# Mutating a nanobody against mouse Fgd5

The nanobody covered a largely helical surface of mouse FYVE, RhoGEF and PH domain-containing protein 5 (Fgd5), where basic side chains lay beside exposed hydrophobic ones. All structures and binding effects described here were computed, not measured.

Target sequence: RALVIAQELLSSEKAYVQMLQHLSLDFHGAVLRALENVEQEGREPLAQEELRQGLRELPAICDLHQGILESLEQRLGDCGEGQPQVADIFLAREQEFEHHAAHILQFDRYLGLLAESCLLSPRLATTVREFEQSSQGGGQSMKHRMLRVVQRLFQYQVLLTDYLNNLCPDSAEYDNTQSALTLISKVTDRANES

Starting nanobody: QLQLVETGGGLVKPGGSLRLSCVVSGFTFSRYWMAWVRQAPGKELEWVSSISSGGSYTYYEDSVKGRFTISTDNAKNTLYLQMSSLKPEDTAVYYCARESIYDKTLDEYFDHWGQGTQVTVSS

Predicted complex (target, then binder):
Amino acid sequence: RALVIAQELLSSEKAYVQMLQHLSLDFHGAVLRALENVEQEGREPLAQEELRQGLRELPAICDLHQGILESLEQRLGDCGEGQPQVADIFLAREQEFEHHAAHILQFDRYLGLLAESCLLSPRLATTVREFEQSSQGGGQSMKHRMLRVVQRLFQYQVLLTDYLNNLCPDSAEYDNTQSALTLISKVTDRANES
Amino acid sequence: QLQLVETGGGLVKPGGSLRLSCVVSGFTFSRYWMAWVRQAPGKELEWVSSISSGGSYTYYEDSVKGRFTISTDNAKNTLYLQMSSLKPEDTAVYYCARESIYDKTLDEYFDHWGQGTQVTVSS
Repeated sequence: RALVIAQELLSSEKAYVQMLQHLSLDFHGAVLRALENVEQEGREPLAQEELRQGLRELPAICDLHQGILESLEQRLGDCGEGQPQVADIFLAREQEFEHHAAHILQFDRYLGLLAESCLLSPRLATTVREFEQSSQGGGQSMKHRMLRVVQRLFQYQVLLTDYLNNLCPDSAEYDNTQSALTLISKVTDRANES
Repeated sequence: QLQLVETGGGLVKPGGSLRLSCVVSGFTFSRYWMAWVRQAPGKELEWVSSISSGGSYTYYEDSVKGRFTISTDNAKNTLYLQMSSLKPEDTAVYYCARESIYDKTLDEYFDHWGQGTQVTVSS
């Protein structure tokens, strides 16, 4: 049973990385170029710099999760039945995870700043609308798609809790999974305080 | 058995208000993100609002922000959408949905749906 949940962690991480790649390679670049044009026209709101900084973290967040995905693929590719060991993947990246997770949890704020900027810039609004209408967008609004970035931390909590409940309490993987859940909860609790 | 049941739809004049309810059973409501999604006649599904597990974070599509309020009552396992300042373009079937935690593709954002409740905004 624990192996099945570990496989769901892997498959959902694949989907998350695909979404992050789409956002970091296509959307992020187009928006930053549009923001530079607004700067050159002398209509830069104070919030634009904060939005720019938030968007610049997206490629690094994508790289972090690509590393998590690669590690999951190795562990579950090498794992025989009944031998999953995945919790240390999160623990090995504790500092990176805490740093980038803080930015992930602020994506709803960044989406609000983007909407305000779109009211001030028809070029930016056009860029966002064109991205939302692309086949890569899947018909969902840009805002809801970006919320999946935030939701992943809460999804880890559900997945790792279910995983823990299917491990032997005497095992090292049980202890490591408890530690990983503590790490994830620490990050999500800080978001509630901001 | 997992169920989501919407109520509260109806006919309302522009500028009016409605409150939609979604009673949930078969899972621990407070562990999951929940959403309202709507579909106007002949249109694609449109995400309206989401609320985080535990209820601390709420999110809205830009066209409804400031007019709609998503909330939960965990004791009653009920999701709400308070709609005010309704416009004819808000006419749609409104669905209660649970946000997926096992995304395998970009089009699997919601894993469980209610049957919907009709909202019609018309003179």

Numbering runs sequentially along each chain, not by an antibody scheme, and residues belong to the nanobody unless assigned to the target. Initially, framework Asp62 paired with target Lys143, Glu99 and Asp103 in the CDR3 loop paired with target Arg148, and aromatic side chains covered target Leu147, Val150 and Phe154. Each mutant was made from, and compared with, the parent: the best design up to that point.

1. Trp33Phe in CDR1, with Lys104Arg and Leu106Phe in CDR3, was computed to be unfavorable. Trp33 had rested against target Val150, Gln151 and Phe154, and the smaller phenylalanine no longer reached Val150. Arg104 remained peripheral, while Phe106 kept target Met19 and added target Arg148. Reduced hydrophobic coverage at position 33 was a plausible cost, and the parent was retained.

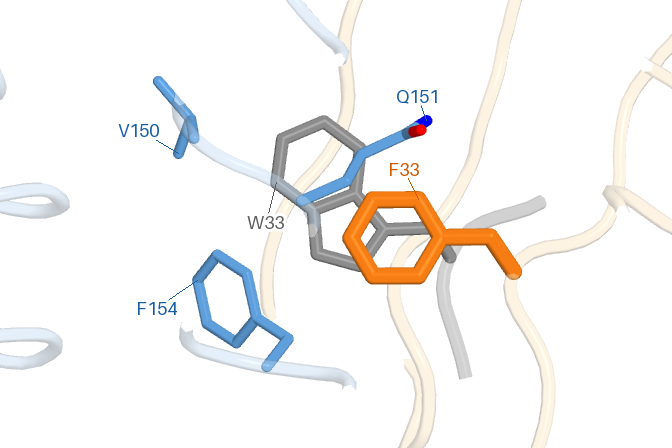
Trp33Phe beside target Val150, Gln151 and Phe154, with the old side chain gray, the new one orange and target residues blue. Dashes in these pictures mark polar contacts in a single prediction; the description keeps to bonds found in a majority of the models.

2. Ser100Thr and Lys104Arg, both in CDR3, were computed to be slightly favorable, and this mutant became the parent. The backbone hydrogen bond from position 100 to target Gln155 faded to a glancing contact, and position 104 lost its light touch on target Ser11 and Ala15. These changes did not explain the small gain.

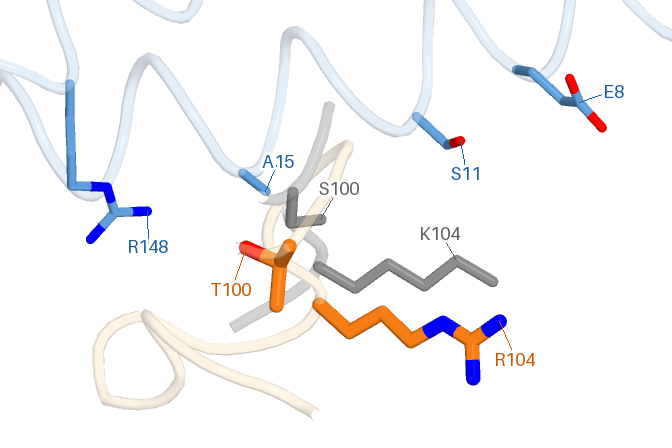
Ser100Thr and Lys104Arg with target Glu8, Ser11, Ala15 and Arg148.

3. Pairing Trp33Phe with the reversion Thr100Ser was computed to be unfavorable. Phe33 again fell short of target Val150. The Ser100 backbone bonded to target Arg148, but Ile101 lost its backbone hydrogen bond to target Gln155, and Tyr102 left target Ser12. The repeated setback suggested that the broad indole suited this patch, although Trp33Phe was never tested alone.

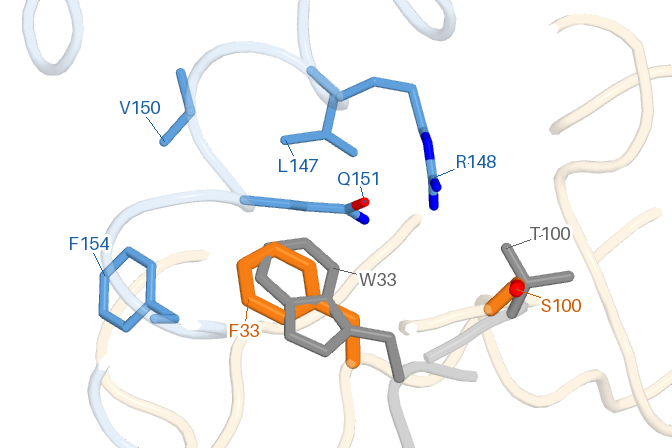
Trp33Phe and Thr100Ser with target Arg148, Val150, Gln151 and Phe154.

4. The CDR3 combination Thr100Ser, Asp107Ser and Glu108Pro was computed to be slightly unfavorable. Ser107 gave up the aspartate's contact with target Gln136, and position 108 stayed off the interface. Target Arg148 gained a hydrogen bond from the Ser100 backbone but lost its salt bridge with Asp103. Proline restricts the backbone and may have shifted the loop.

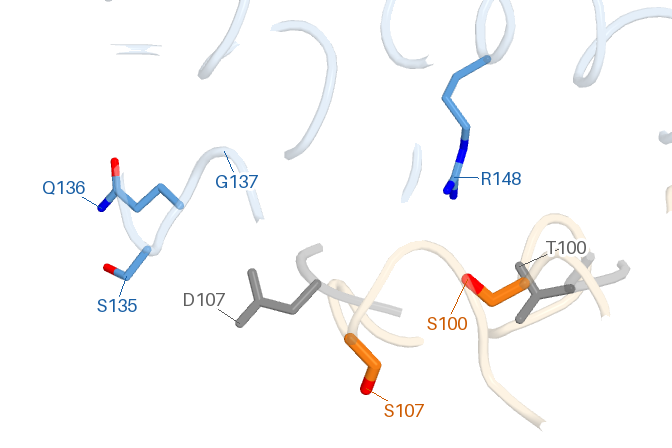
Asp107Ser and Thr100Ser with target Ser135, Gln136, Gly137 and Arg148.

5. For Arg98Lys, Thr100Ser and Tyr102Trp in CDR3, the computed effect was unfavorable. Neither residue at position 98 engaged the target steadily, and the Ser100 backbone again bonded to target Arg148. Trp102 kept the tyrosine's contact with target Ser12 and extended to target Leu159, so the contacts offered no clear reason for the decline.

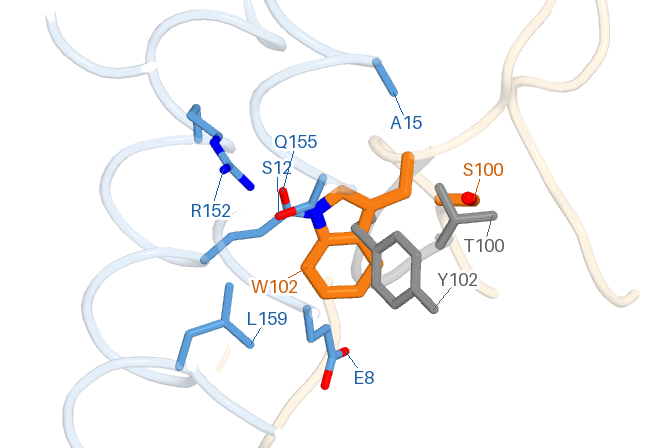
Tyr102Trp and Thr100Ser with target Ser12, Gln155 and Leu159.

6. Thr100Ser with its CDR3 neighbor Ile101Phe was computed to be favorable, and both were carried forward. Phe101 preserved the backbone hydrogen bond to target Gln155 and also settled against target Gln155, Val158 and Leu159, whereas Ser100 only grazed target Arg148. Covering this largely nonpolar patch was the likeliest benefit, though the mutations were not separated.

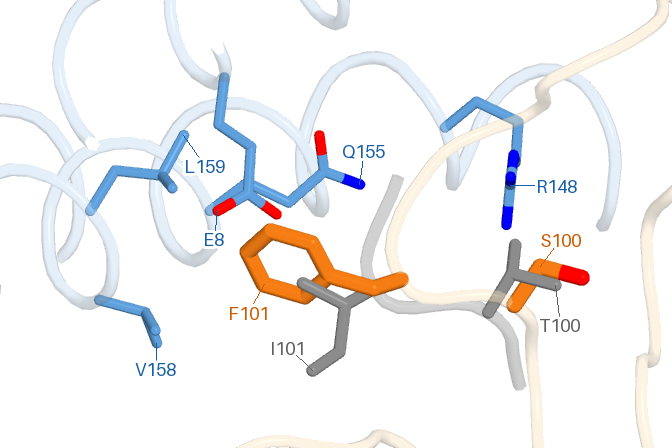
Ile101Phe and Thr100Ser with target Arg148, Gln155, Val158 and Leu159.

7. Together, Arg98Lys, Phe101Ile and Tyr109Trp in CDR3 were computed to be about neutral, leaving the parent in place. Ile101 lost the backbone hydrogen bond but here still covered target Gln155, Val158 and Leu159. Trp109 lay along target Gln140, His144, Arg145 and Arg148 as tyrosine had, suggesting that either ring could serve. Lys98 made no lasting contact.

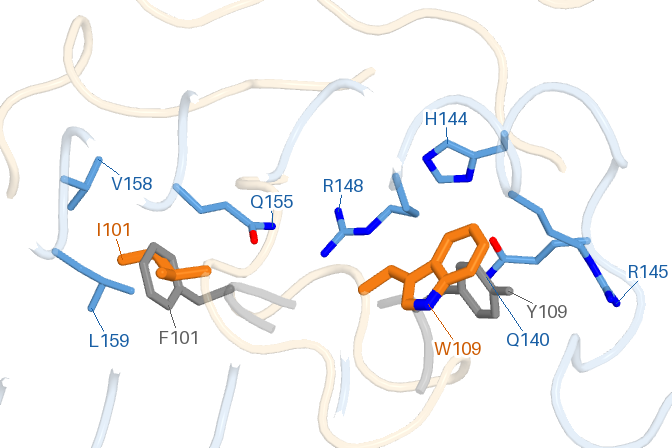
Tyr109Trp and Phe101Ile with target His144, Arg148, Gln155, Val158 and Leu159.

8. Ser56Lys in CDR2 plus Phe101Ile was computed to be slightly unfavorable. Lys56 formed a salt bridge with target Asp189 where serine had made no steady contact. Ile101 still leaned on target Gln155, but lost the backbone hydrogen bond and withdrew from target Val158 and Leu159. Surface ion pairs compete with water, so the new one may not have repaid the lost hydrophobic contact.

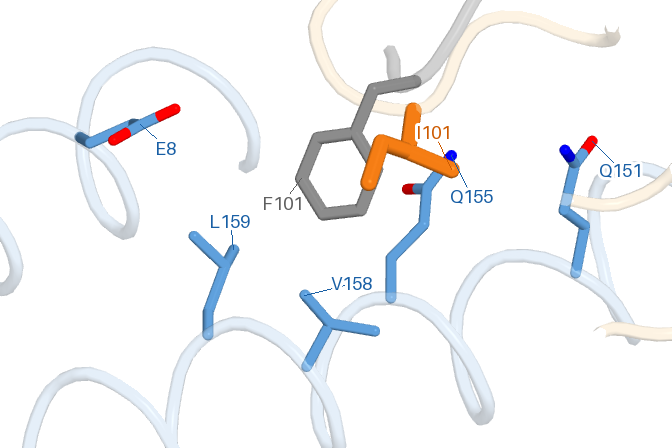
Phe101Ile with target Gln151, Gln155, Val158 and Leu159.

9. The mutant carrying Tyr57His in CDR2 and Phe101Ile was computed to be unfavorable. Tyr57 had lain against target Phe154 and Asn192 and hydrogen-bonded to target Asp189, whereas histidine merely brushed target Ala191 and Asn192. Ile101 lost its backbone bond and its contact with target Leu159. Either site could have contributed.

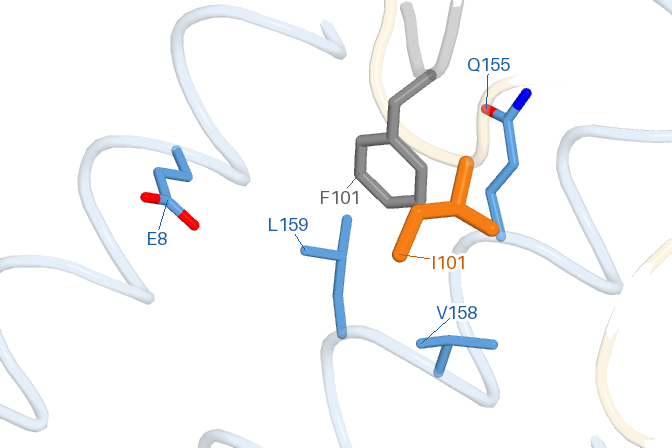
Phe101Ile with target Glu8, Gln155, Val158 and Leu159.

10. Phe101Val, Asp103Glu and Thr105Ser in CDR3 were computed to make little difference and were not adopted. Val101 lacked the backbone bond yet covered target Gln155, Val158 and Leu159, implying that placement mattered more than an aromatic ring. Glu103 maintained the salt bridge to target Arg148, and Ser105 came just within reach of target Ala15.

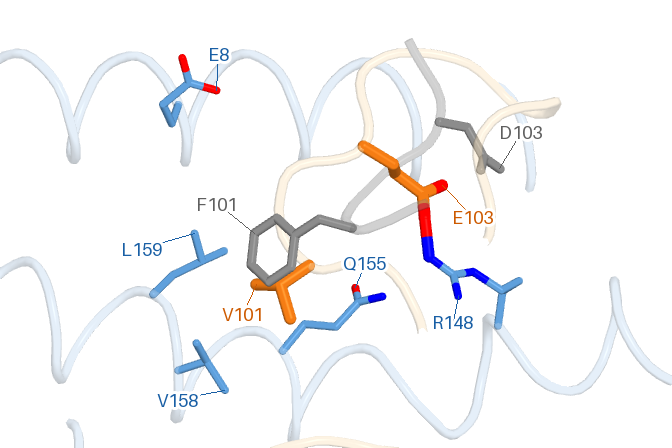
Phe101Val and Asp103Glu with target Arg148, Gln155, Val158 and Leu159.

11. Combining Ser53Tyr in CDR2 with Phe101Ile was computed to be unfavorable. Ser53 had skimmed target Phe154, but the bulky tyrosine found no stable partner, and neighboring Ser52 also lost that ring. Ile101 again gave up its backbone bond and target Leu159. Among the returns to isoleucine, only the neutral mutant had kept that leucine covered from position 101.

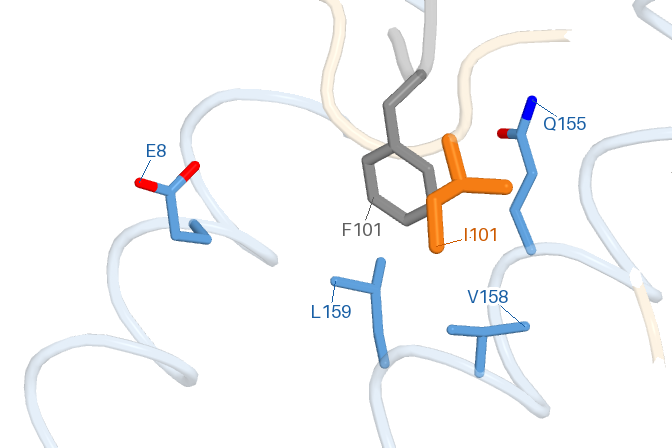
Phe101Ile near target Gln155, Val158 and Leu159.

12. Ser53Pro in CDR2, with Phe101Val, Asp103Met, Leu106Glu and Asp107Tyr in CDR3, was computed to be favorable and gave the new parent. Pro53 sat against target Phe154, which serine had only skimmed. Val101 covered target Gln155, Val158 and Leu159, its backbone now bonding to target Ser12. Met103 exchanged the salt bridge with target Arg148 for nonpolar contact with target Ala15 and Tyr16. Glu106 left target Gln136, kept target Met19, reached target Gln18 and hydrogen-bonded to target His22. Tyr107 turned faint contacts into hydrogen bonds with the backbone of target Ser135 and Gln136, and rested on target Gly138. Broader coverage apparently outweighed the lost salt bridges, including that between Arg31 and target Asp162, but no single mutation could be credited.

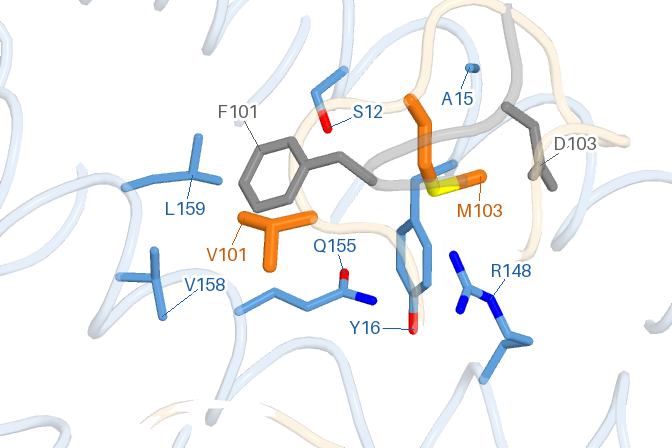
Phe101Val and Asp103Met with target Ser12, Ala15, Tyr16, Arg148, Val158 and Leu159.

13. The effect of Arg31Trp in CDR1 and Met103Leu in CDR3 was computed to be roughly neutral, so the parent stood. Trp31 lay against target Thr161, which arginine had scarcely reached. Leu103 kept target Tyr16 and traded target Ala15 for contact and a backbone hydrogen bond with target Ser12. Either hydrophobic side chain seemed acceptable at position 103.

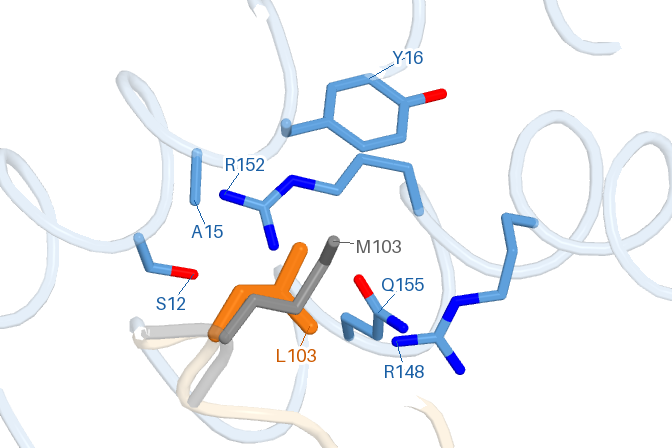
Met103Leu with target Ser12, Ala15 and Tyr16.

14. Tyr57His alone was computed to be about neutral and was not kept. Histidine lost the tyrosine's contacts with target Ile104 and Phe154, but still lay against target Asn192 and bonded to the backbone of target Ala191 and Asn192. His57 had made no such bonds in mutant 9, so polar anchoring may have mattered more than ring size, although that mutant also differed elsewhere.

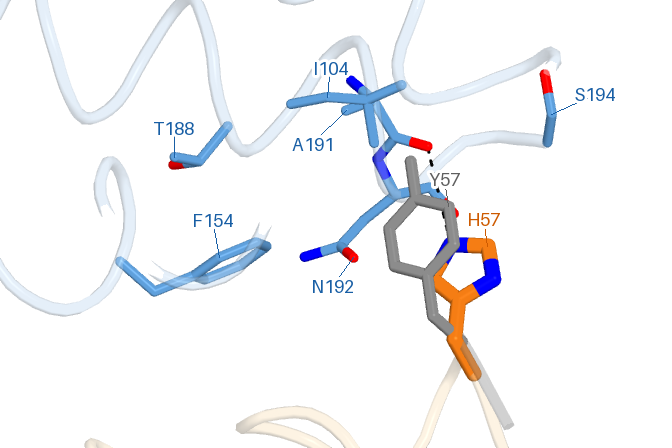
Tyr57His with target Ile104, Phe154, Ala191 and Asn192.

15. Framework Lys65Tyr, with Thr105Ser and Tyr107His in CDR3, was computed to be essentially neutral, and the parent remained. Position 65 stayed off the interface, and position 105 still brushed target Ala15. His107 replaced the tyrosine's bonds to the target backbone with contact and a hydrogen bond at target Gln136. Arg31 regained its salt bridge with target Asp162, possibly offsetting a loss.

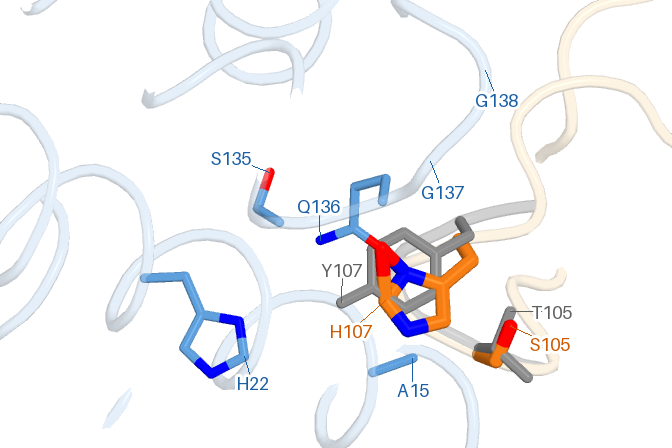
Tyr107His and Thr105Ser with target Ala15, Ser135, Gln136 and Gly138.

Mutant 12 was the best design overall, computed to be far more favorable than the start and modelled with a confident interface. It carried Ser53Pro, Ile101Val, Asp103Met, Lys104Arg, Leu106Glu and Asp107Tyr.

Final nanobody: QLQLVETGGGLVKPGGSLRLSCVVSGFTFSRYWMAWVRQAPGKELEWVSSISPGGSYTYYEDSVKGRFTISTDNAKNTLYLQMSSLKPEDTAVYYCARESVYMRTEYEYFDHWGQGTQVTVSS

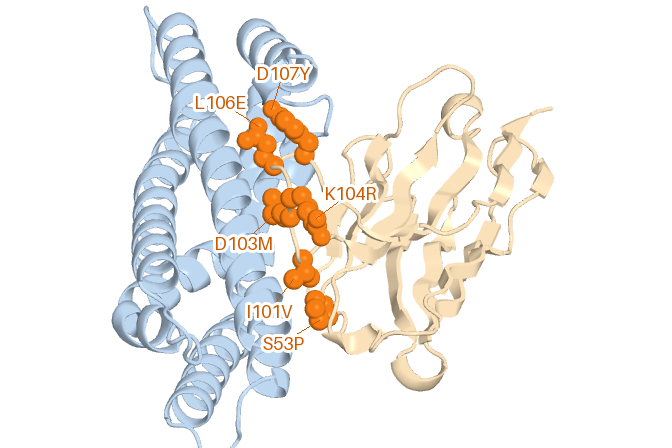
The final complex, with the target pale blue, the nanobody pale orange and side chains that differ from the start as orange spheres.

For this target, the predictions favored hydrophobic coverage, with tryptophan at position 33 over target Val150 and Phe154, and a nonpolar residue at 101, such as valine or phenylalanine, seated on target Val158 and Leu159. Along the target's basic stretch from Lys143 to Arg148, the best design retained acidic Asp62 and Glu99 and aromatic Trp47, Tyr109 and Phe110, though of these only position 109 was varied.

Around that core, the predictions favored a hydrogen-bonding ring at 57 and, as a group, proline at 53, a hydrophobic side chain at 103, glutamate at 106 and a polar aromatic at 107. On the evidence of combined mutations, they argued against shrinking Trp33, placing a bulky ring at 53, or drawing position 101 away from target Leu159, even in exchange for a new salt bridge.